Designing a nanobody against a Yersinia ArdB protein

The target is an antirestriction ArdB family protein from Yersinia.

Target sequence: MTNLANNIQTASTVTAIKVPNYQRMDIFPLLFGARHIKGEALIYGHMRKFCTAYNGGHWVIFRLSNGGAYLRPDMETARMGVTSNYFDAEISGDAAGIIVTLYALNVLMWEASGNDNEVLLQRLTNNYDWLKDYASEHSERGFIYRAID

Starting nanobody, the first template, numbered sequentially: QVQLQESGGGLVQAGGSLRLSCAASGRTLSNYLAGWFRKAPGKEREFVAAISRSGGSTYYADSVKGRFAFSRDNAKNTVYLQMNSLKPEDTAVYYCVASVPMRLRDFDESSVRYWGQGTQVTVSS

Computed backbone of the complex, before any changes:
């Protein structure tokens, strides 16, 4: 094969697909394993901590083409403050969802490692890394990375 | 339990090189960020280096940057610290560590989940 056969295929962009609400029970265990009840609560808790205007509401679930997932609040924008990282910015609800999902995953990673739960830790680290890869190509990647800095 | 065992320490003249290894048993090291800390006589334990789970990113203390190189081989469940241009100030017990901080620069003593037993490095003048 000539130069055409030697062309390097571009890496596939990680894409996100909205998950219907009736499939929610399938996604939470995929994302958080047996700790999915706490994982979901950690997402909402971090959103409440980081965004004073957040007052509950519907969250949409997204699956990533690389195997990951995250949740998005039903907000067009959110004023997010992460005091420990000196982060304070107006960002999209999509970026906010990615941020709080990463924080929830990391809390559970600390738990899993502290409990010597290697199977759960593997699941959590995979999901963390998959979501972070998606975030690296996000239009708001600079804000996301500063917030999880 | 992850058990971390360092090797490769010893006595070396200033300007010399040593390569430290740290092998893990019990669990896969690839789920953890890995790091090195050191404790010199009369000093507090200090951070030396950290490496990402894949090995693609590293972070070094200013005192060793450019002289030390951190790498990992997840297939062998092992990490390595290549120490070049060694100085008497590098004399310390070196500890391999593993944890799950969100960032390499967040590796601090209180955030370490697993500590190795340490290996002595002595750099003579």
């Amino acid at each position: 094969m000539t130069n055409l056969a030697n062309n390097i295929q571009t890496a596939s962009t990680v894409t996100a697909i909205k998950v219907p609400n009736y499939q929610r029970m399938d996604i939470f265990p995929l994302l958080f394993g047996a700790r999915h009840i706490k994982g979901e609560a950690l997402i909402y808790g971090h959103m409440r901590k980081f965004c004073t205007a957040y007052n509950g509401g519907h969250w949409v679930i997204f699956r990533l083409s690389n195997g990951g997932a995250y949740l998005r609040p039903d907000m067009e924008t959110a004023r997010m403050g992460v005091t420990s990282n000196y982060f304070d910015a107006e960002i999209s609800g999509d970026a906010a969802g990615i941020i709080v999902t990463l924080y929830a995953l990391n809390v559970l990673m600390w738990e899993a490692s502290g409990n010597d739960n290697e199977v759960l830790l593997q699941r959590l680290t995979n999901n963390y890394d998959w979501l972070k890869d998606y975030a690296s190509e996000h239009s708001e990647r600079g804000f996301i990375y500063r917030a999880i800095d | 339990q992850v058990q971390l065992q360092e090797s490769g320490g010893g006595l070396v003249q200033a300007g010399g090189s040593l390569r430290l290894s740290c092998a893990a048993s019990g669990r896969t090291l690839s789920n953890y960020l890995a790091g090195w800390f050191r404790k010199a006589p009369g000093k507090e334990r200090e951070f030396v280096a950290a490496i990402s789970r894949s090995g693609g990113s590293t972070y070094y203390a200013d005192s060793v940057k450019g002289r030390f190189a951190f790498s990992r081989d997840n297939a062998k469940n092992t990490v390595y610290l290549q120490m070049n241009s060694l100085k008497p100030e590098d004399t310390a017990v070196y500890y391999c560590v593993a944890s799950v901080p969100m960032r390499l620069r967040d590796f601090d003593e209180s955030s370490v989940r697993y500590w190795g037993q340490g290996t002595q490095v002595t750099v003579s003048s």

All structures and binding outcomes here are computed predictions, not measurements.

Problem 1. The binder's CDR3 takes two swaps, Ser99Glu and Ser111Asp. Ser99 grazes target Trp110, and Ser111 rests against it. What happens?

Solution. Predicted binding is much weaker, with no reliable pose. Two new negative charges may be poorly tolerated beside an aromatic ring.

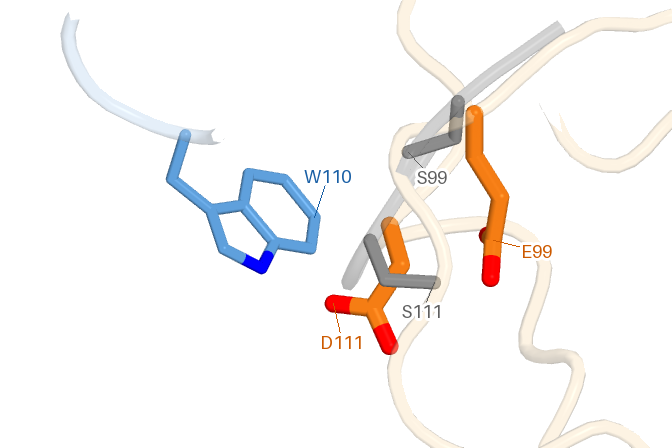
Ser99Glu and Ser111Asp beside target Trp110, with old side chains gray, new ones orange and target residues blue. Only one of the repeated predictions is pictured each time, with dashes for its possible hydrogen bonds; the text counts only contacts that most of the models share.

Problem 2. Binder Arg105 forms a salt bridge with target Asp149, while binder Tyr114 hydrogen-bonds to the target's Asp116 and Ser113 backbone. How do Arg105His and Tyr114Arg fare?

Solution. The binder cannot be confidently placed, and predicted binding is far weaker. Short, mostly neutral histidine probably cannot keep the salt bridge, though either swap could be responsible.

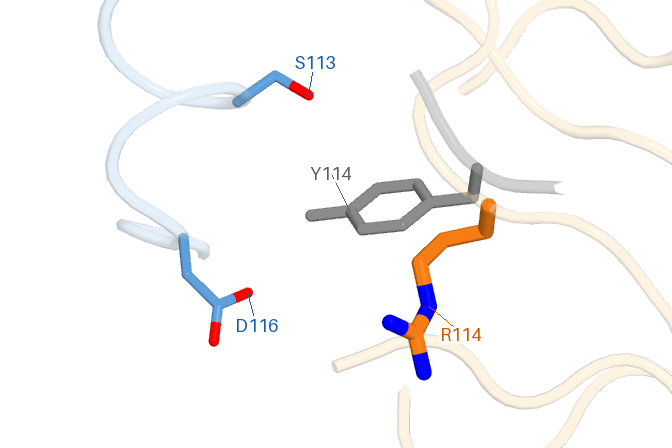
Tyr114Arg with target Ser113 and Asp116.

Problem 3. This step combines Arg53Glu and Val100Met. In CDR2, Arg53 touches target Thr125 and pairs with target Asp129. In CDR3, Val100 lies against target Met109 and Trp110, its backbone bonded to target Asn106. What follows?

Solution. Predicted binding is much weaker, and no convincing complex forms. Glutamate would likely repel Asp129, and methionine's own effect cannot be separated.

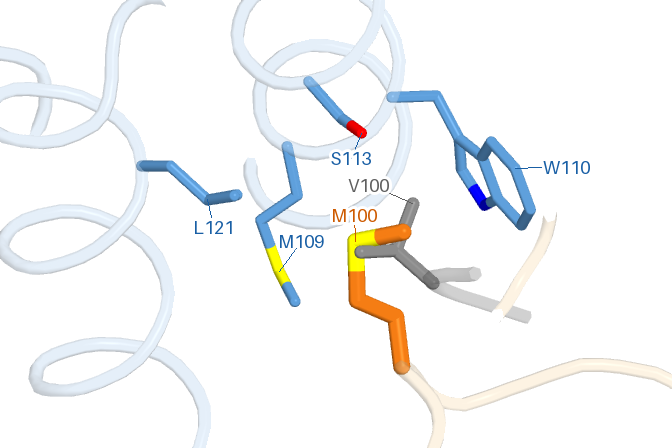
Val100Met among target Met109, Trp110, Ser113 and Leu121.

Problem 4. What do Ser111Asn and Tyr114His do, where the serine contacts target Trp110 and the tyrosine bonds to target Ser113 and Asp116?

Solution. They give stronger predicted binding, and this design becomes the template. Asn111 keeps the tryptophan contact, while His114 only brushes Asp116. Binder Arg113 gains packing against target Trp110 and a hydrogen bond to target Ser113, which may outweigh the lost tyrosine bonds.

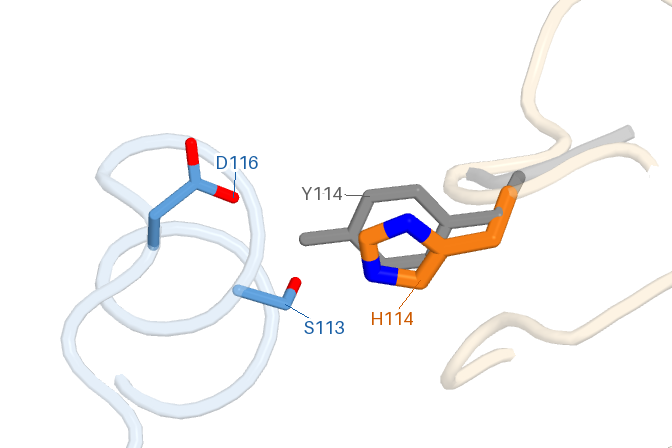
Tyr114His with target Ser113 and Asp116.

Problem 5. In CDR1, Tyr32 contacts target Glu118 and Leu121, hydrogen-bonding to the former. In CDR3, Arg103 bonds to target Asn85 and lies along target Ile148 and Asp149. What comes of Tyr32Ala with Arg103His?

Solution. Predicted binding is far weaker, without a trustworthy pose. Shortening both side chains plausibly removes support from two loops at once.

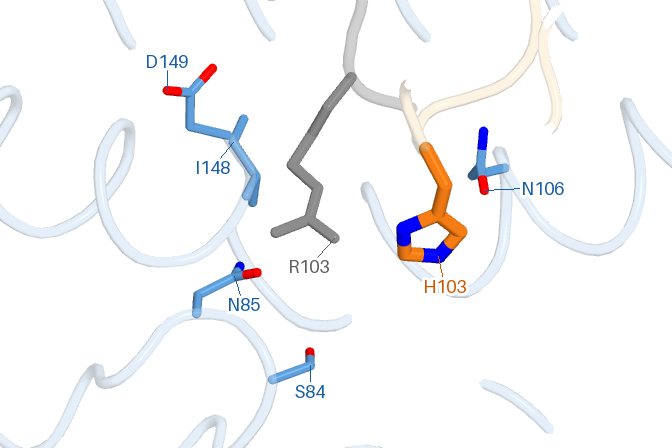
Arg103His near target Asn85, Ile148 and Asp149.

Problem 6. The swaps are Val100Asp and Asn111Leu. Both old residues touch target Trp110, and the valine also meets target Met109. How does the design respond?

Solution. Its predicted binding is much weaker and its placement uncertain. Burying aspartate's charge against nonpolar side chains is the likely cost, although the leucine may contribute.

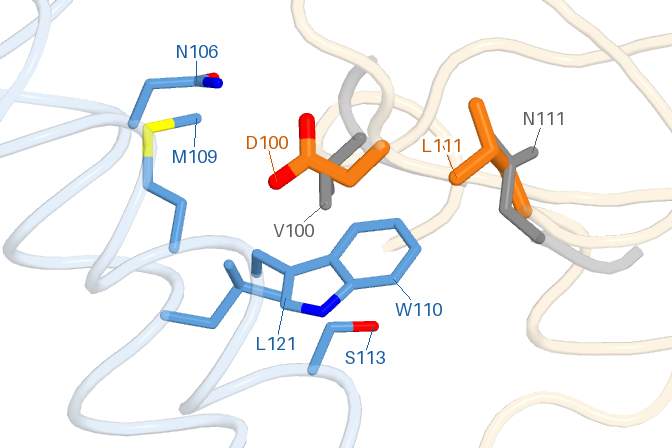
Val100Asp and Asn111Leu near target Asn106, Met109 and Trp110.

Problem 7. Binder Thr28 skims target Glu118 and Gln122, and binder Met102 nestles among target Tyr103, Asn106 and Ile148. What is the effect of Thr28Ala and Met102Tyr?

Solution. Much weaker predicted binding results, with no dependable pose. A rigid ring may not fit where flexible methionine does, but this step does not isolate it.

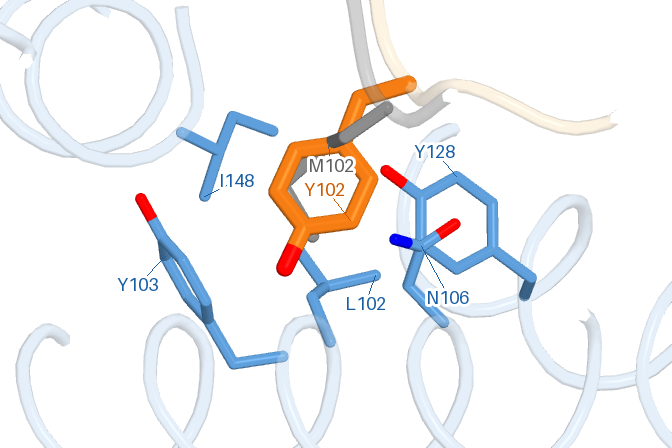
Met102Tyr among target Leu102, Tyr103, Asn106, Tyr128 and Ile148.

Problem 8. Consider Asn31Tyr with Val100Leu. In CDR1, Asn31 touches target Leu121 and hydrogen-bonds to target Gln122 and Thr125. Val100 sits on target Met109 and Trp110. Which way does the prediction move?

Solution. Predicted binding is stronger, and both swaps join the template. Tyr31 gives up those hydrogen bonds and lies against target Glu118, Leu121 and Gln122. Leu100 keeps valine's contacts, reaches Leu121 and adds a backbone bond to Trp110. Fuller coverage of this helical surface may explain the gain.

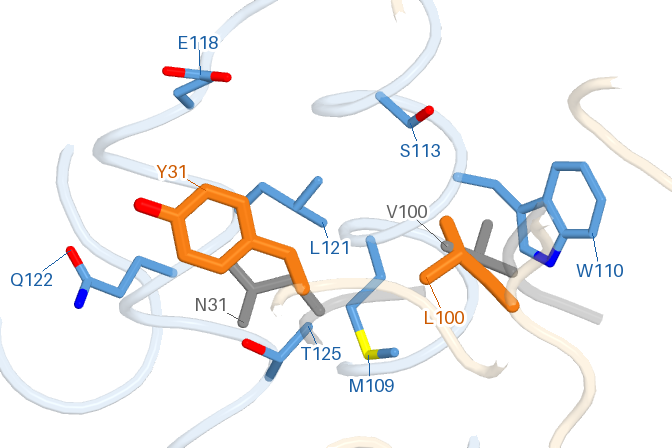
Asn31Tyr and Val100Leu with target Met109, Trp110, Glu118, Leu121 and Gln122.

Problem 9. Binder Thr28 lightly touches target Glu118, and Ser54 in CDR2 has no lasting contact. What do Thr28Ser and Ser54Arg bring?

Solution. Predicted binding is weaker. Arg54 forms a salt bridge with target Asp133, but binder Leu100 loses target Leu121, and binder Met102 loses a backbone bond to target Tyr128. A new charge pair evidently does not guarantee a gain.

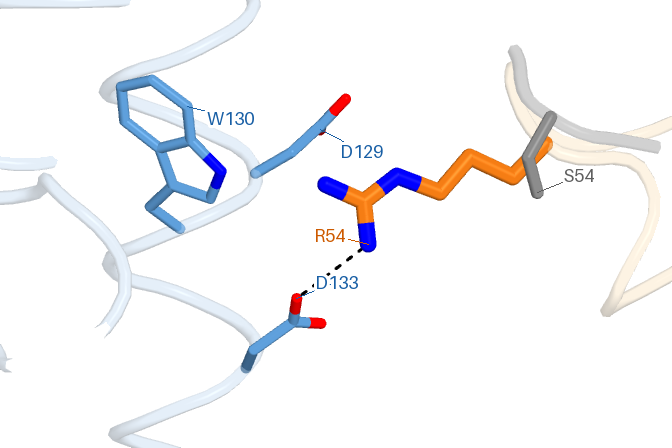
Ser54Arg near target Asp129, Trp130 and Asp133.

Problem 10. Ser54Arg now comes with Phe107Leu in CDR3. Neither old residue steadily touches the target. What is the result?

Solution. Predicted binding is about the same, so the template stays. Arg54 pairs with target Asp133 and touches target Asp129. Possibly offsetting this, the two losses from step 9 recur, and binder Arg103 loses its salt bridge to target Asp149.

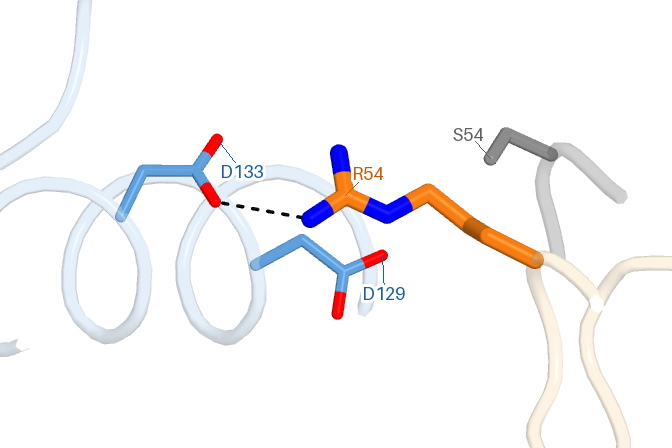
Ser54Arg with target Asp129 and Asp133.

Problem 11. In CDR1, Arg27 pairs with target Glu118. Binder Met102 fits among target Leu102, Tyr103, Asn106, Tyr128 and Ile148, with backbone bonds to target Tyr128 and Lys132. How do Arg27Lys and Met102Tyr perform?

Solution. They make predicted binding far weaker. Lys27 touches Glu118 without a salt bridge, and Tyr102 retains only Tyr103 and Asn106, losing both backbone bonds. Together with step 7, this suggests that tyrosine fits the pocket poorly.

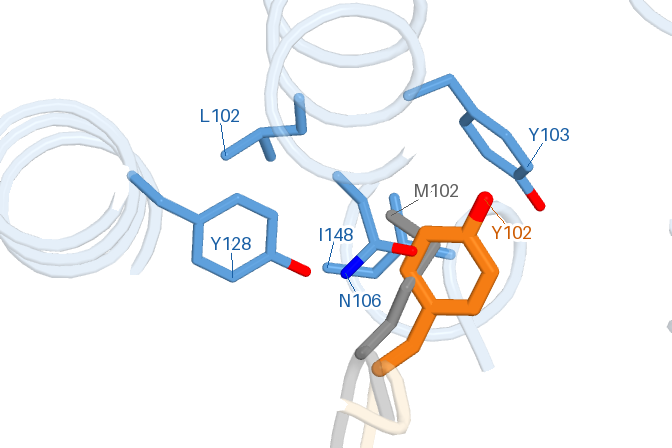
Met102Tyr with target Leu102, Tyr103, Asn106, Tyr128 and Ile148.

Problem 12. Binder Asp106 sits near the like charge of target Asp149. Binder Arg113 leans on target Trp110 and hydrogen-bonds to target Ser113. What happens with Asp106Asn and Arg113Ile?

Solution. Predicted binding is much weaker, and the pose is unresolved. Isoleucine's side chain cannot make hydrogen bonds, a loss that probably outweighs any relief of repulsion.

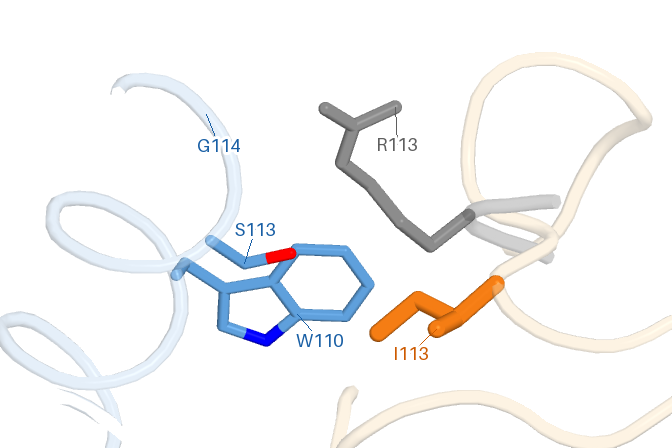
Arg113Ile beside target Trp110, Ser113 and Gly114.

Problem 13. This step makes Ser99Pro and Leu100Pro. Ser99 hardly meets target Trp110, whereas Leu100 covers target Met109, Trp110 and Leu121 and makes backbone bonds to target Asn106 and Trp110. What follows?

Solution. No credible pose emerges, and predicted binding is far weaker. Proline lacks a backbone NH and restricts backbone angles, so two in a row likely disrupt the loop's shape and bonding.

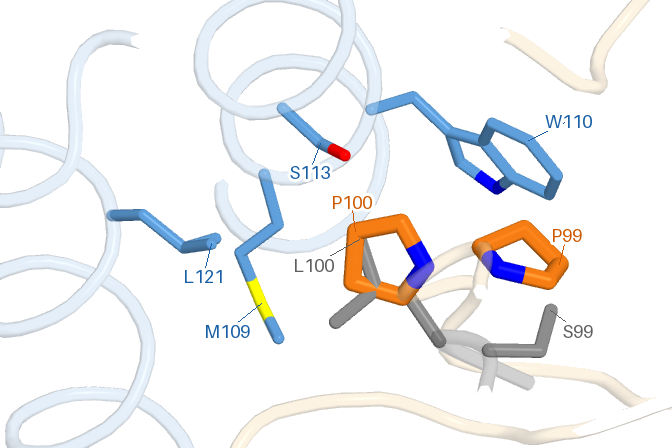
Ser99Pro and Leu100Pro near target Met109, Trp110, Ser113 and Leu121.

Problem 14. Leu33Ile in CDR1 accompanies Ser54Arg. Neither old residue holds a steady target contact. How does this pair compare with the template?

Solution. Predicted binding is stronger, and both swaps are kept. Ile33 makes no steady contact, while Arg54 again pairs with target Asp133, now without losses elsewhere. The salt bridge may pay off only when the remaining interface holds, though an indirect effect of isoleucine is also possible.

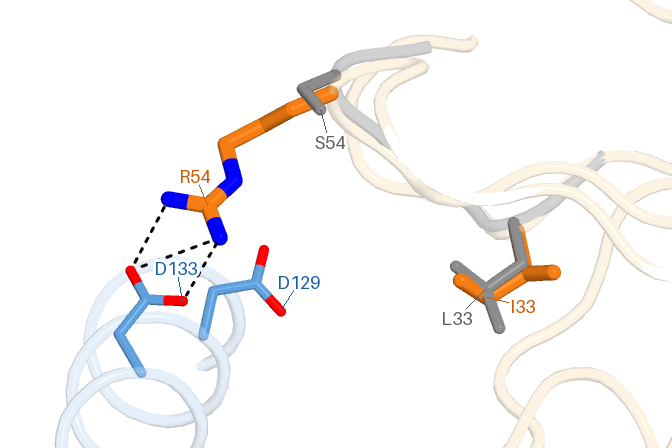
Leu33Ile and Ser54Arg with target Asp129 and Asp133.

Problem 15. Binder Tyr32 hydrogen-bonds to target Ser113 and touches target Leu121. Binder Leu100 rests on target Met109, Trp110 and Leu121. What do Tyr32Phe and Leu100Phe do?

Solution. Predicted binding becomes much weaker. Lacking the hydroxyl, Phe32 loses the hydrogen bond and only grazes its neighbors. Phe100 keeps its packing but loses the backbone bond to Trp110, and binder Met102 loses its bond to target Lys132. Extra bulk seems a poor substitute for these bonds.

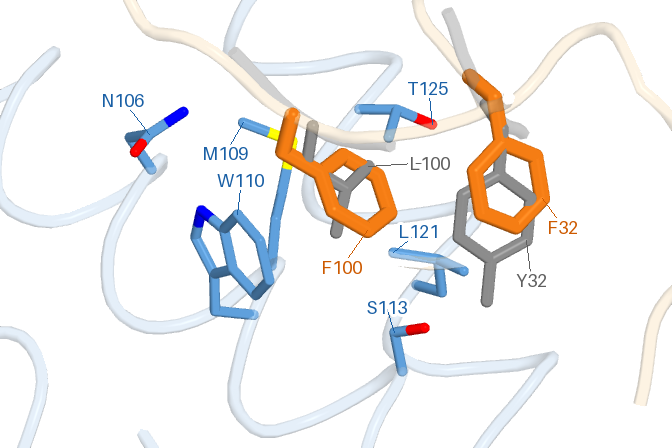
Tyr32Phe and Leu100Phe with target Met109, Trp110, Ser113 and Leu121.

Problem 16. What comes of Arg53Trp and Asn111Gln, where the arginine touches target Thr125 and pairs with target Asp129, and the asparagine just reaches target Trp110?

Solution. Far weaker binding is predicted, and the binder shifts. Trp53 settles against target Lys132 and Tyr145, Gln111 remains marginal, and binder Tyr31 leaves target Glu118 and Leu121. The lost salt bridge probably helps position the binder, consistent with step 3.

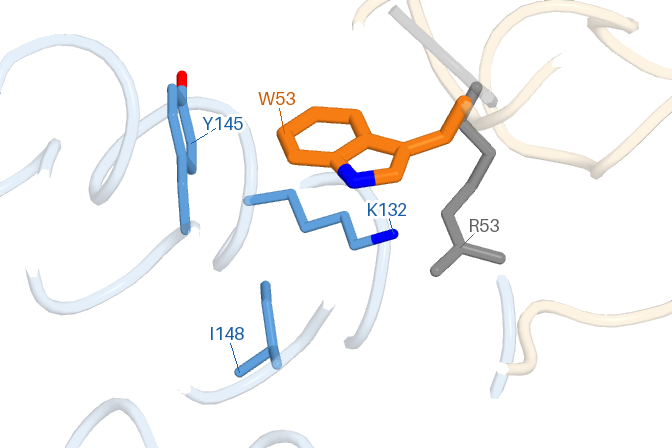
Arg53Trp near target Lys132, Tyr145 and Ile148, with the old binder laid onto the new pose.

Problem 17. Binder Tyr31 lies against target Glu118, Leu121 and Gln122, while Asp108 in CDR3 has no stable contact. How do Tyr31Thr and Asp108Thr fare?

Solution. Predicted binding is stronger, making this the template. Thr31 keeps only Leu121 and Gln122, and Thr108 has no stable contact either. The contacts do not explain the gain.

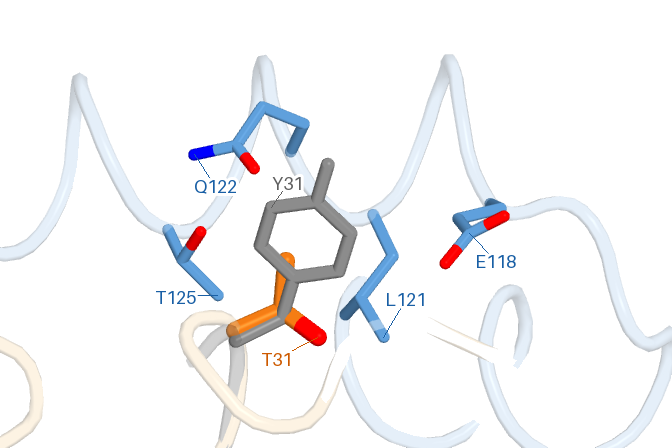
Tyr31Thr with target Glu118, Leu121, Gln122 and Thr125.

The best design carries Asn31Thr, Leu33Ile, Ser54Arg, Val100Leu, Asp108Thr, Ser111Asn and Tyr114His. Its interface is confidently modelled, and its predicted binding is far stronger than at the start.

Final sequence: QVQLQESGGGLVQAGGSLRLSCAASGRTLSTYIAGWFRKAPGKEREFVAAISRRGGSTYYADSVKGRFAFSRDNAKNTVYLQMNSLKPEDTAVYYCVASLPMRLRDFTESNVRHWGQGTQVTVSS

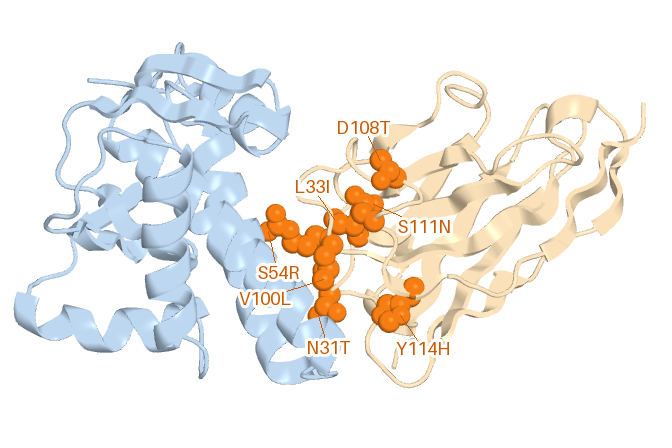
The final complex, with the target pale blue, the binder pale orange and side chains that differ from the start as orange spheres.

The predictions favor a nonpolar, nonaromatic center in CDR3, with its backbone available for hydrogen bonds. Binder Leu100 covers target Met109, Trp110 and Leu121, and binder Met102 fills the pocket around target Tyr103, Tyr128 and Ile148. Nearby, binder Tyr32 and Arg113 hydrogen-bond to target Ser113, while binder position 31 accepts varied side chains.

Around this center, the predictions favor arginines facing acids: binder position 53 with target Asp129, positions 103 and 105 with target Asp149 and, depending on the accompanying swap, position 54 with target Asp133. They disfavor designs with aspartate, proline or phenylalanine at binder position 100, tyrosine at 102, acids beside target Trp110, or replacements for binder Tyr32 and the interface arginines. Because every step changes two residues, each single-position preference remains an inference.